The target was a phasin domain-containing protein from Acetobacter.

Target sequence: MGNLPEGMPARTFSPMLAGLPPAVQETAETMRRQAIWMRQSERMAFQRDDVKTAQMFGDHAEDAELKLREYLLPFVAARDAAPMTLPANVVLFPGVRS

Starting antibody Fv, numbered sequentially along each chain: VH: EVQLVESGGGLVKPGGSLKLSCTASGFTFSKYSMSWVRQTPEKRLEWVAFIYKGGDMTYYPDTVKGRFTISRDNAENTLYLQMSSLKSEDTAIYYCARDGYGVADYWGLGTTLTVSS VL: DIQMTQSPSSLSASLGGRVTITCKASQDLGKFLAWYQHKPGKGPRLLIHYTSKLEPGIPSRFSGSGSGRDYSFSISNLEPEDVATYYCLQLFSSSSFGAGTKLELK

Structure prediction before any mutation:
């Protein structure tokens, strides 16, 4: 449903940015790396039984993921509404609900 | 409005036990993790217990691990702290706090525990 | 364990003035640091989380900044209600508070 790819690895995430302004792509990649780091830190905290810290990283990771989705949404919508450019088949967010 | 009301504090001798309670209102209690935080006579703040919103996961610092047990009753909107093997360094004001993002965003007024011979 | 060094331990300032309190951590906190205000007879009040994010209802004269191991908290345009003890809290691993800073008005 308009969600980011699980884990957001560069090989599945970065192609979804095709056709966006370069500054937007750079910002999105920075936000992606931040969210990934929080998810990795959450996993590591659970592994050491630090549930409080794990919850903290999980909450921030969810927030970071939401902010990345919200940041990209207007740019993806504008790109997908424009006349065809390359690559036309990359769609990050199917349809925006209002 | 979020309200947290602690009770059960008092004077206890070393080695004794005491159970604190915290009644929550103004929010959906079962959706939030909860914590106990204490302020010592030296005005230091210490996180002493954490319980996940589901009640099945808890966390304690080494200073109280094995002596303190946090629990919750989501049906009664109540948080508990069972304390045993109390030491003089456990003397503090104990606060009930709602936890999110690793921080306590709402706190009660506290209940005082004094551990003294 | 992460050691937090909060400075100064106390300070005195005039109404309308500006104060700055610092916390230095023994390791990089990734901006996972919060600031609390505590007045006697009341519960602590969360002012700022994640280094610089003001909580709802907190006046903009409170601010926070920092990264890595070094974090700052400032109050501008001091008011009588700002008399309190202020604490930083690191959240990066096993949460710990700074020792506190007692603010008094001259």

Every structure and binding outcome here came from computation, not experiment.

The first trial swapped Y to W at position 59 of VH and L to Y at position 91 of VL. The model predicted improved binding. VH W59 kept the tyrosine's packing on target K52 but lost D50, while VL Y91 settled against target M56, which leucine had only grazed. A like-charge encounter between VL K53 and target K67 also disappeared. Better packing on the methionine may have helped, though neither swap was tested alone. The pair was kept in the parent sequence, the base for further swaps.

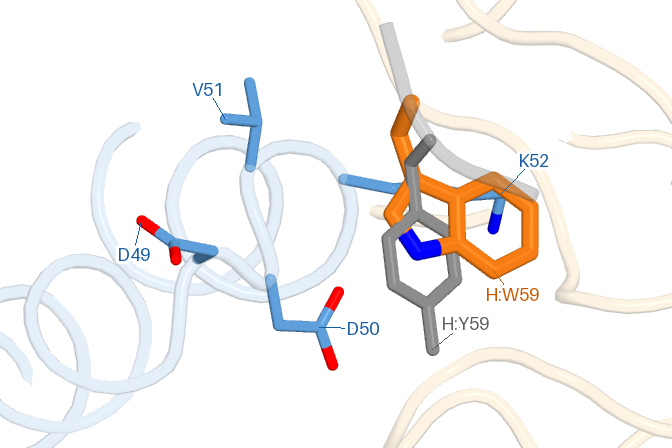
VH Y to W at position 59 near target D49, D50, V51 and K52, with the old side chain gray, the new one orange and target residues blue. Each close-up shows one of several predicted models, with close polar atoms joined by dashes; the text counts only contacts that most of the models share.

Two changes came next: G to F at position 102 of VH and Y to F at position 91 of VL. The predicted outcome was a steep decline, and both were dropped. The model could not place this variant reliably, leaving only the old contacts to reason from. VH G102 had lain close to target K52 and M56, perhaps with no room for a ring.

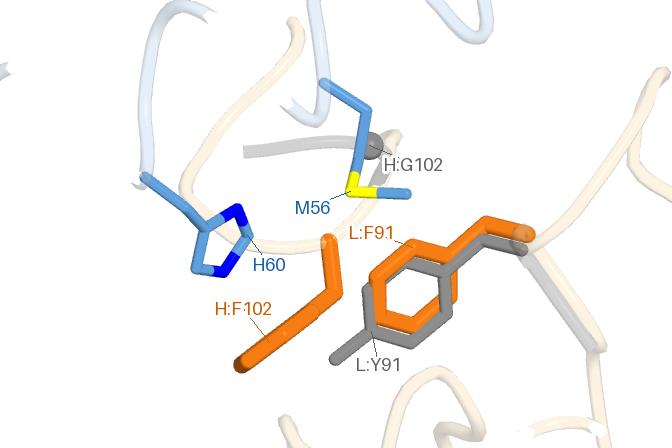
VH G to F at position 102 and VL Y to F at position 91, overlaid on the earlier pose near target M56 and H60.

With F to E at position 50 and W to S at position 59, both in VH, predicted affinity fell far below that of the parent sequence. No dependable complex emerged. The two rings had packed on target K52, and VH F50 also on V51 and Q55. Polar replacements probably stripped away that cover.

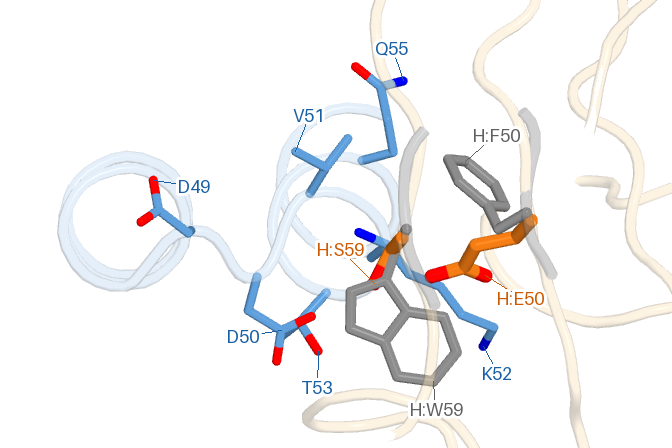
VH F to E at position 50 and W to S at position 59, overlaid on the earlier pose near target D49 to T53 and Q55.

For Y to F at position 52 of VH and Y to F at position 91 of VL, modelled binding strength was far lower, and the pose uncertain. The tyrosines had rested on target Q55 and M56, respectively. Each swap removed only a hydroxyl, and the contacts did not explain so large a loss.

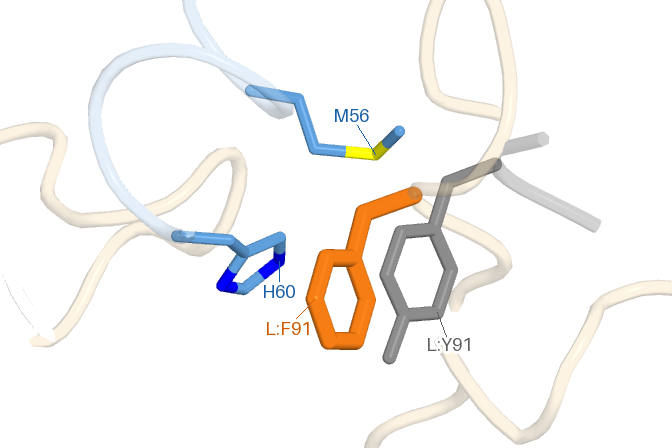
VL Y to F at position 91, near target M56 and H60.

The variant with Y to H at position 52 of VH and S to R at position 93 of VL was predicted to bind far less tightly. It found no convincing position. VL S93 had skirted target R48, D50 and T53, where arginine might have been crowded, or repelled by R48.

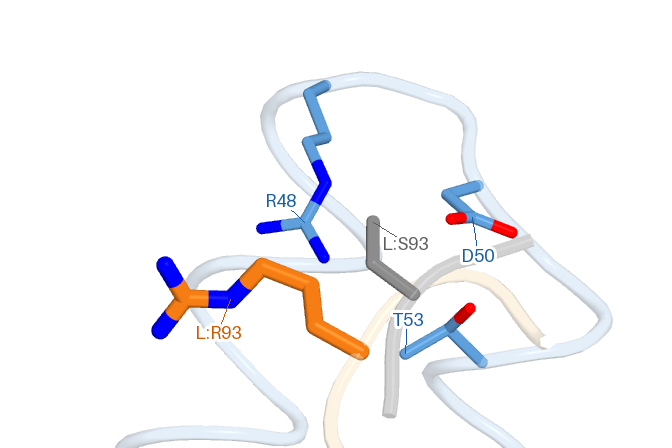
VL S to R at position 93, overlaid on the earlier pose near target R48, D50 and T53.

For D to Y at position 99 of VH and S to W at position 93 of VL, the model returned badly impaired binding. The docking was unresolved. VH D99 had only brushed target K52, and both swaps put large rings where small residues had bordered the interface, suggesting crowding.

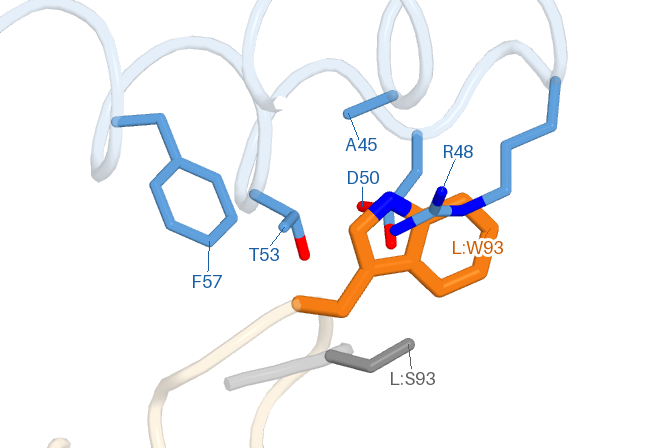
VL S to W at position 93, overlaid on the earlier pose near target A45, R48, D50, T53 and F57.

Next, VH took Y to G at position 52 and Y to D at position 101. The result was a large predicted decline, without a trustworthy structure. VH Y101 had packed on target D59, H60 and D63, with a backbone hydrogen bond to D59. Aspartate there would have faced two acids, a plausible source of repulsion.

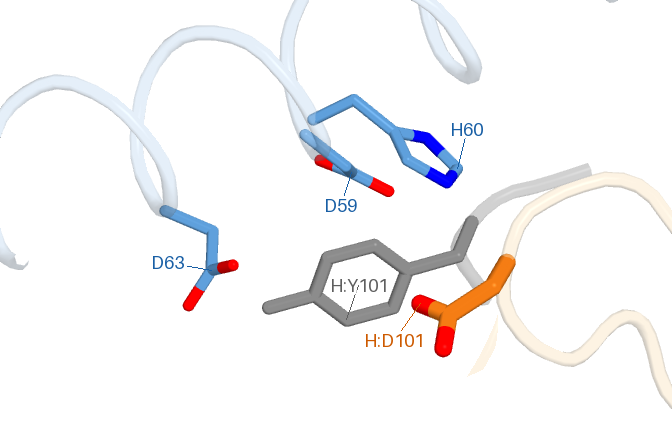
VH Y to D at position 101, near target D59, H60 and D63.

After W to Y at position 59 and Y to K at position 101, both in VH, computed affinity improved over the parent sequence. The restored VH Y59 packed on target D49, D50 and K52. VH K101 still lay against target D59 and H60 and formed a salt bridge with D63, although VL S94 lost a hydrogen bond to target D50. A positive charge seemed to suit this acidic patch, but the credit could not be divided. Both swaps were carried forward.

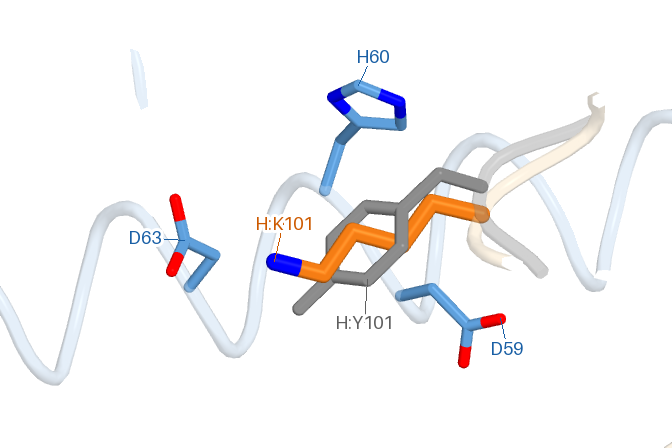
VH Y to K at position 101, near target D59, H60 and D63.

The following trial combined VH F to R at position 50 and T to S at position 58 with VL F to Y at position 92 and S to D at position 95. Predicted binding was far weaker, with no credible pose. Arginine would have put a positive charge beside target K52, and the swap at VL S95 removed a hydroxyl that had hydrogen-bonded to that lysine.

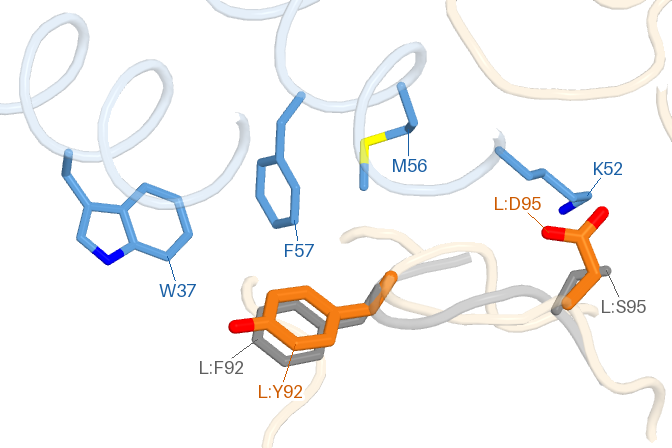
VL F to Y at position 92 and S to D at position 95, overlaid on the earlier pose near target W37, K52, M56 and F57.

A variant with VH S to N at position 33, M to I at position 57 and G to Y at position 102, plus VL F to V at position 92, bound far less tightly in the model. Its placement was unclear. VH S33 had hydrogen-bonded to target Q55, and VL F92 had packed on target W37 and F57, aromatic rings that valine might struggle to reach.

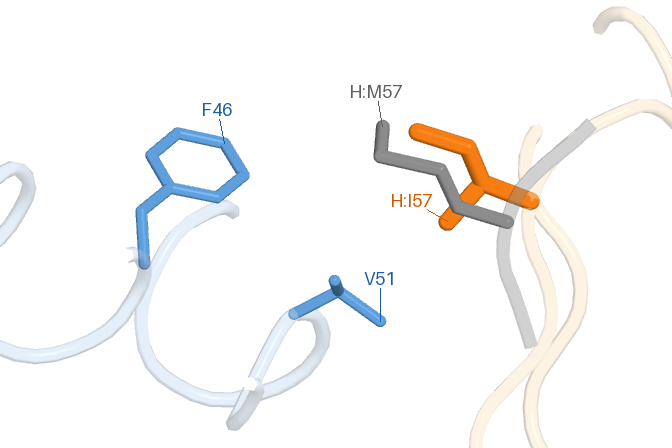
VH M to I at position 57, overlaid on the earlier pose near target F46 and V51.

For VH D to N at position 56 and M to L at position 57, with VL G to H at position 30 and E to A at position 55, the prediction was improved binding. VH L57 kept target V51 but gave up F46. VL H30 packed on target W37, where glycine had made no lasting contact, and this may have contributed. The other swaps removed acids that had no stable target partner. All four entered the parent sequence.

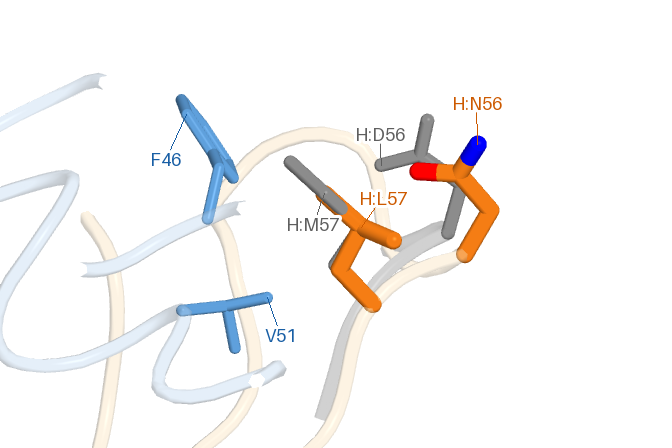
VH M to L at position 57 and D to N at position 56, near target F46 and V51.

Then came VH G to F at position 102, with VL Y to F at position 91, F to V at position 92 and S to W at position 95. Predicted binding dropped sharply, and no reliable arrangement appeared. These swaps revisited positions from earlier losses, altering residues that had met target W37, K52, M56 and F57, so no single cause stood out.

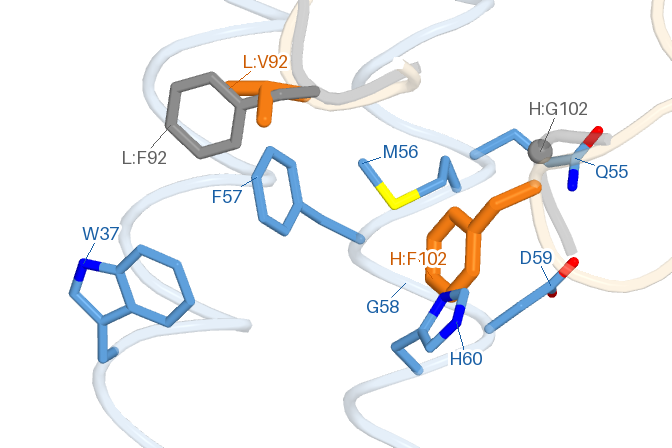
VL F to V at position 92 and VH G to F at position 102, overlaid on the earlier pose near target W37 and Q55 to H60.

With VH S to N at position 33 and D to Y at position 99, and VL H to L at position 30 and S to D at position 95, modelled affinity was greatly diminished. The complex was poorly defined. In the parent sequence, VH S33 and D99 had hydrogen-bonded to target Q55, and VL S95 to target K52. Disturbing those bonds together may have been costly.

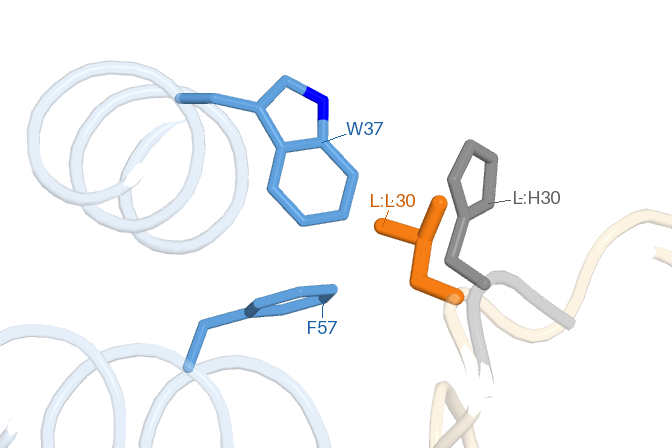
VL H to L at position 30, overlaid on the earlier pose near target W37 and F57.

For VH D to T at position 99, with VL F to L at position 32, Y to L at position 50 and F to R at position 92, predicted binding strength was lower. VH T99 escaped the like charge of target D59 but lost the bond to Q55. VL L32 kept target M56 and F57 while losing W37 and H60, though VL L50 picked up H60. VL R92 also lost target W37 and sat near the positive R48. Thinner aromatic packing and repulsion probably outweighed the gains, and the parent sequence stayed.

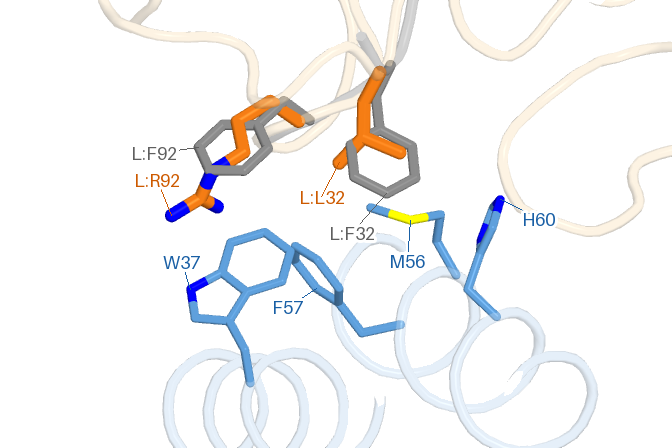
VL F to L at position 32 and F to R at position 92, near target W37, M56, F57 and H60.

The variant with VH K to S at position 31 and Y to N at position 52, plus VL F to R at position 32 and S to N at position 52, was predicted to bind more tightly. VL R32 gave up target W37 and F57, but packed on M56 and H60 and hydrogen-bonded to H60, a possible source of the gain. VH N52 only grazed target Q55, and VH D99 lost its bond there, so the earlier losses were unlikely to reflect a strict need for tyrosine at VH 52. The other swapped positions made no persistent contact. All four swaps were kept.

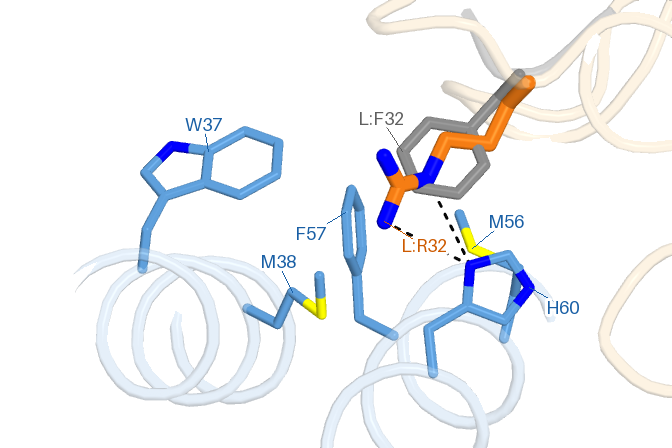
VL F to R at position 32, near target W37, M38, M56, F57 and H60.

For VH G to D at position 102, with VL H to K at position 30, F to L at position 92 and S to T at position 95, the model gave severely impaired binding. The pose could not be trusted. The swaps removed both VL rings that had packed on target W37 and put a charge close to target M56, either of which might have hurt.

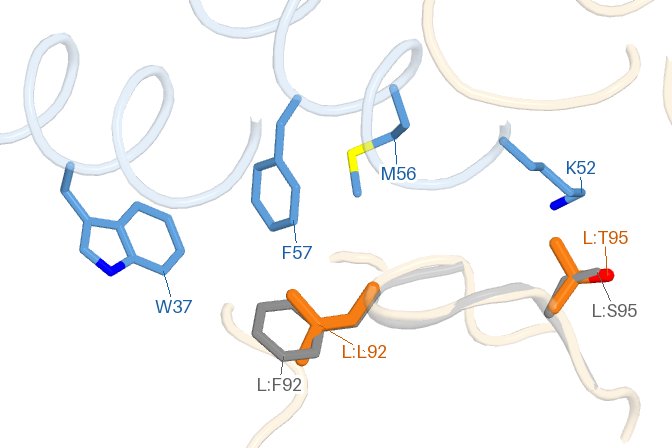
VL F to L at position 92 and S to T at position 95, overlaid on the earlier pose near target W37, K52, M56 and F57.

The parent sequence therefore stood as the best design, with a confidently modelled interface and far better predicted binding than the start.

Final design: VH: EVQLVESGGGLVKPGGSLKLSCTASGFTFSSYSMSWVRQTPEKRLEWVAFINKGGNLTYYPDTVKGRFTISRDNAENTLYLQMSSLKSEDTAIYYCARDGKGVADYWGLGTTLTVSS VL: DIQMTQSPSSLSASLGGRVTITCKASQDLHKRLAWYQHKPGKGPRLLIHYTNKLAPGIPSRFSGSGSGRDYSFSISNLEPEDVATYYCLQYFSSSSFGAGTKLELK

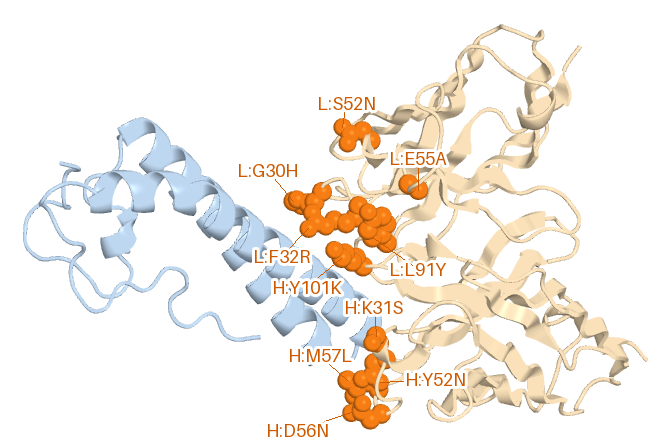
The whole final complex, with the target pale blue, the binder pale orange and side chains that differ from the start as orange spheres.

The predictions favored a largely aromatic cover for the target's helical surface: VH W47, F50 and Y59 around target K52, VH F50 and L57 on target V51, VL Y91 on target M56, and VL H30 and F92 on target W37, with F92 also reaching F57. They favored long, positive side chains nearby, with VH K101 pairing with target D63 and VL R32 bonding to target H60. Small polar residues supplied further hydrogen bonds, VH S33 to target Q55, VL S95 to target K52, and the VL S94 backbone to target K52 and T53.

The predictions disfavored variants with bulk at VH 102 or VL 93, charge at VH 50, an acid at VH 101, or replacements for VH D99 or VL Y91, F92 or S95. Because swaps always came in groups, these were warnings about combinations rather than verdicts on single residues.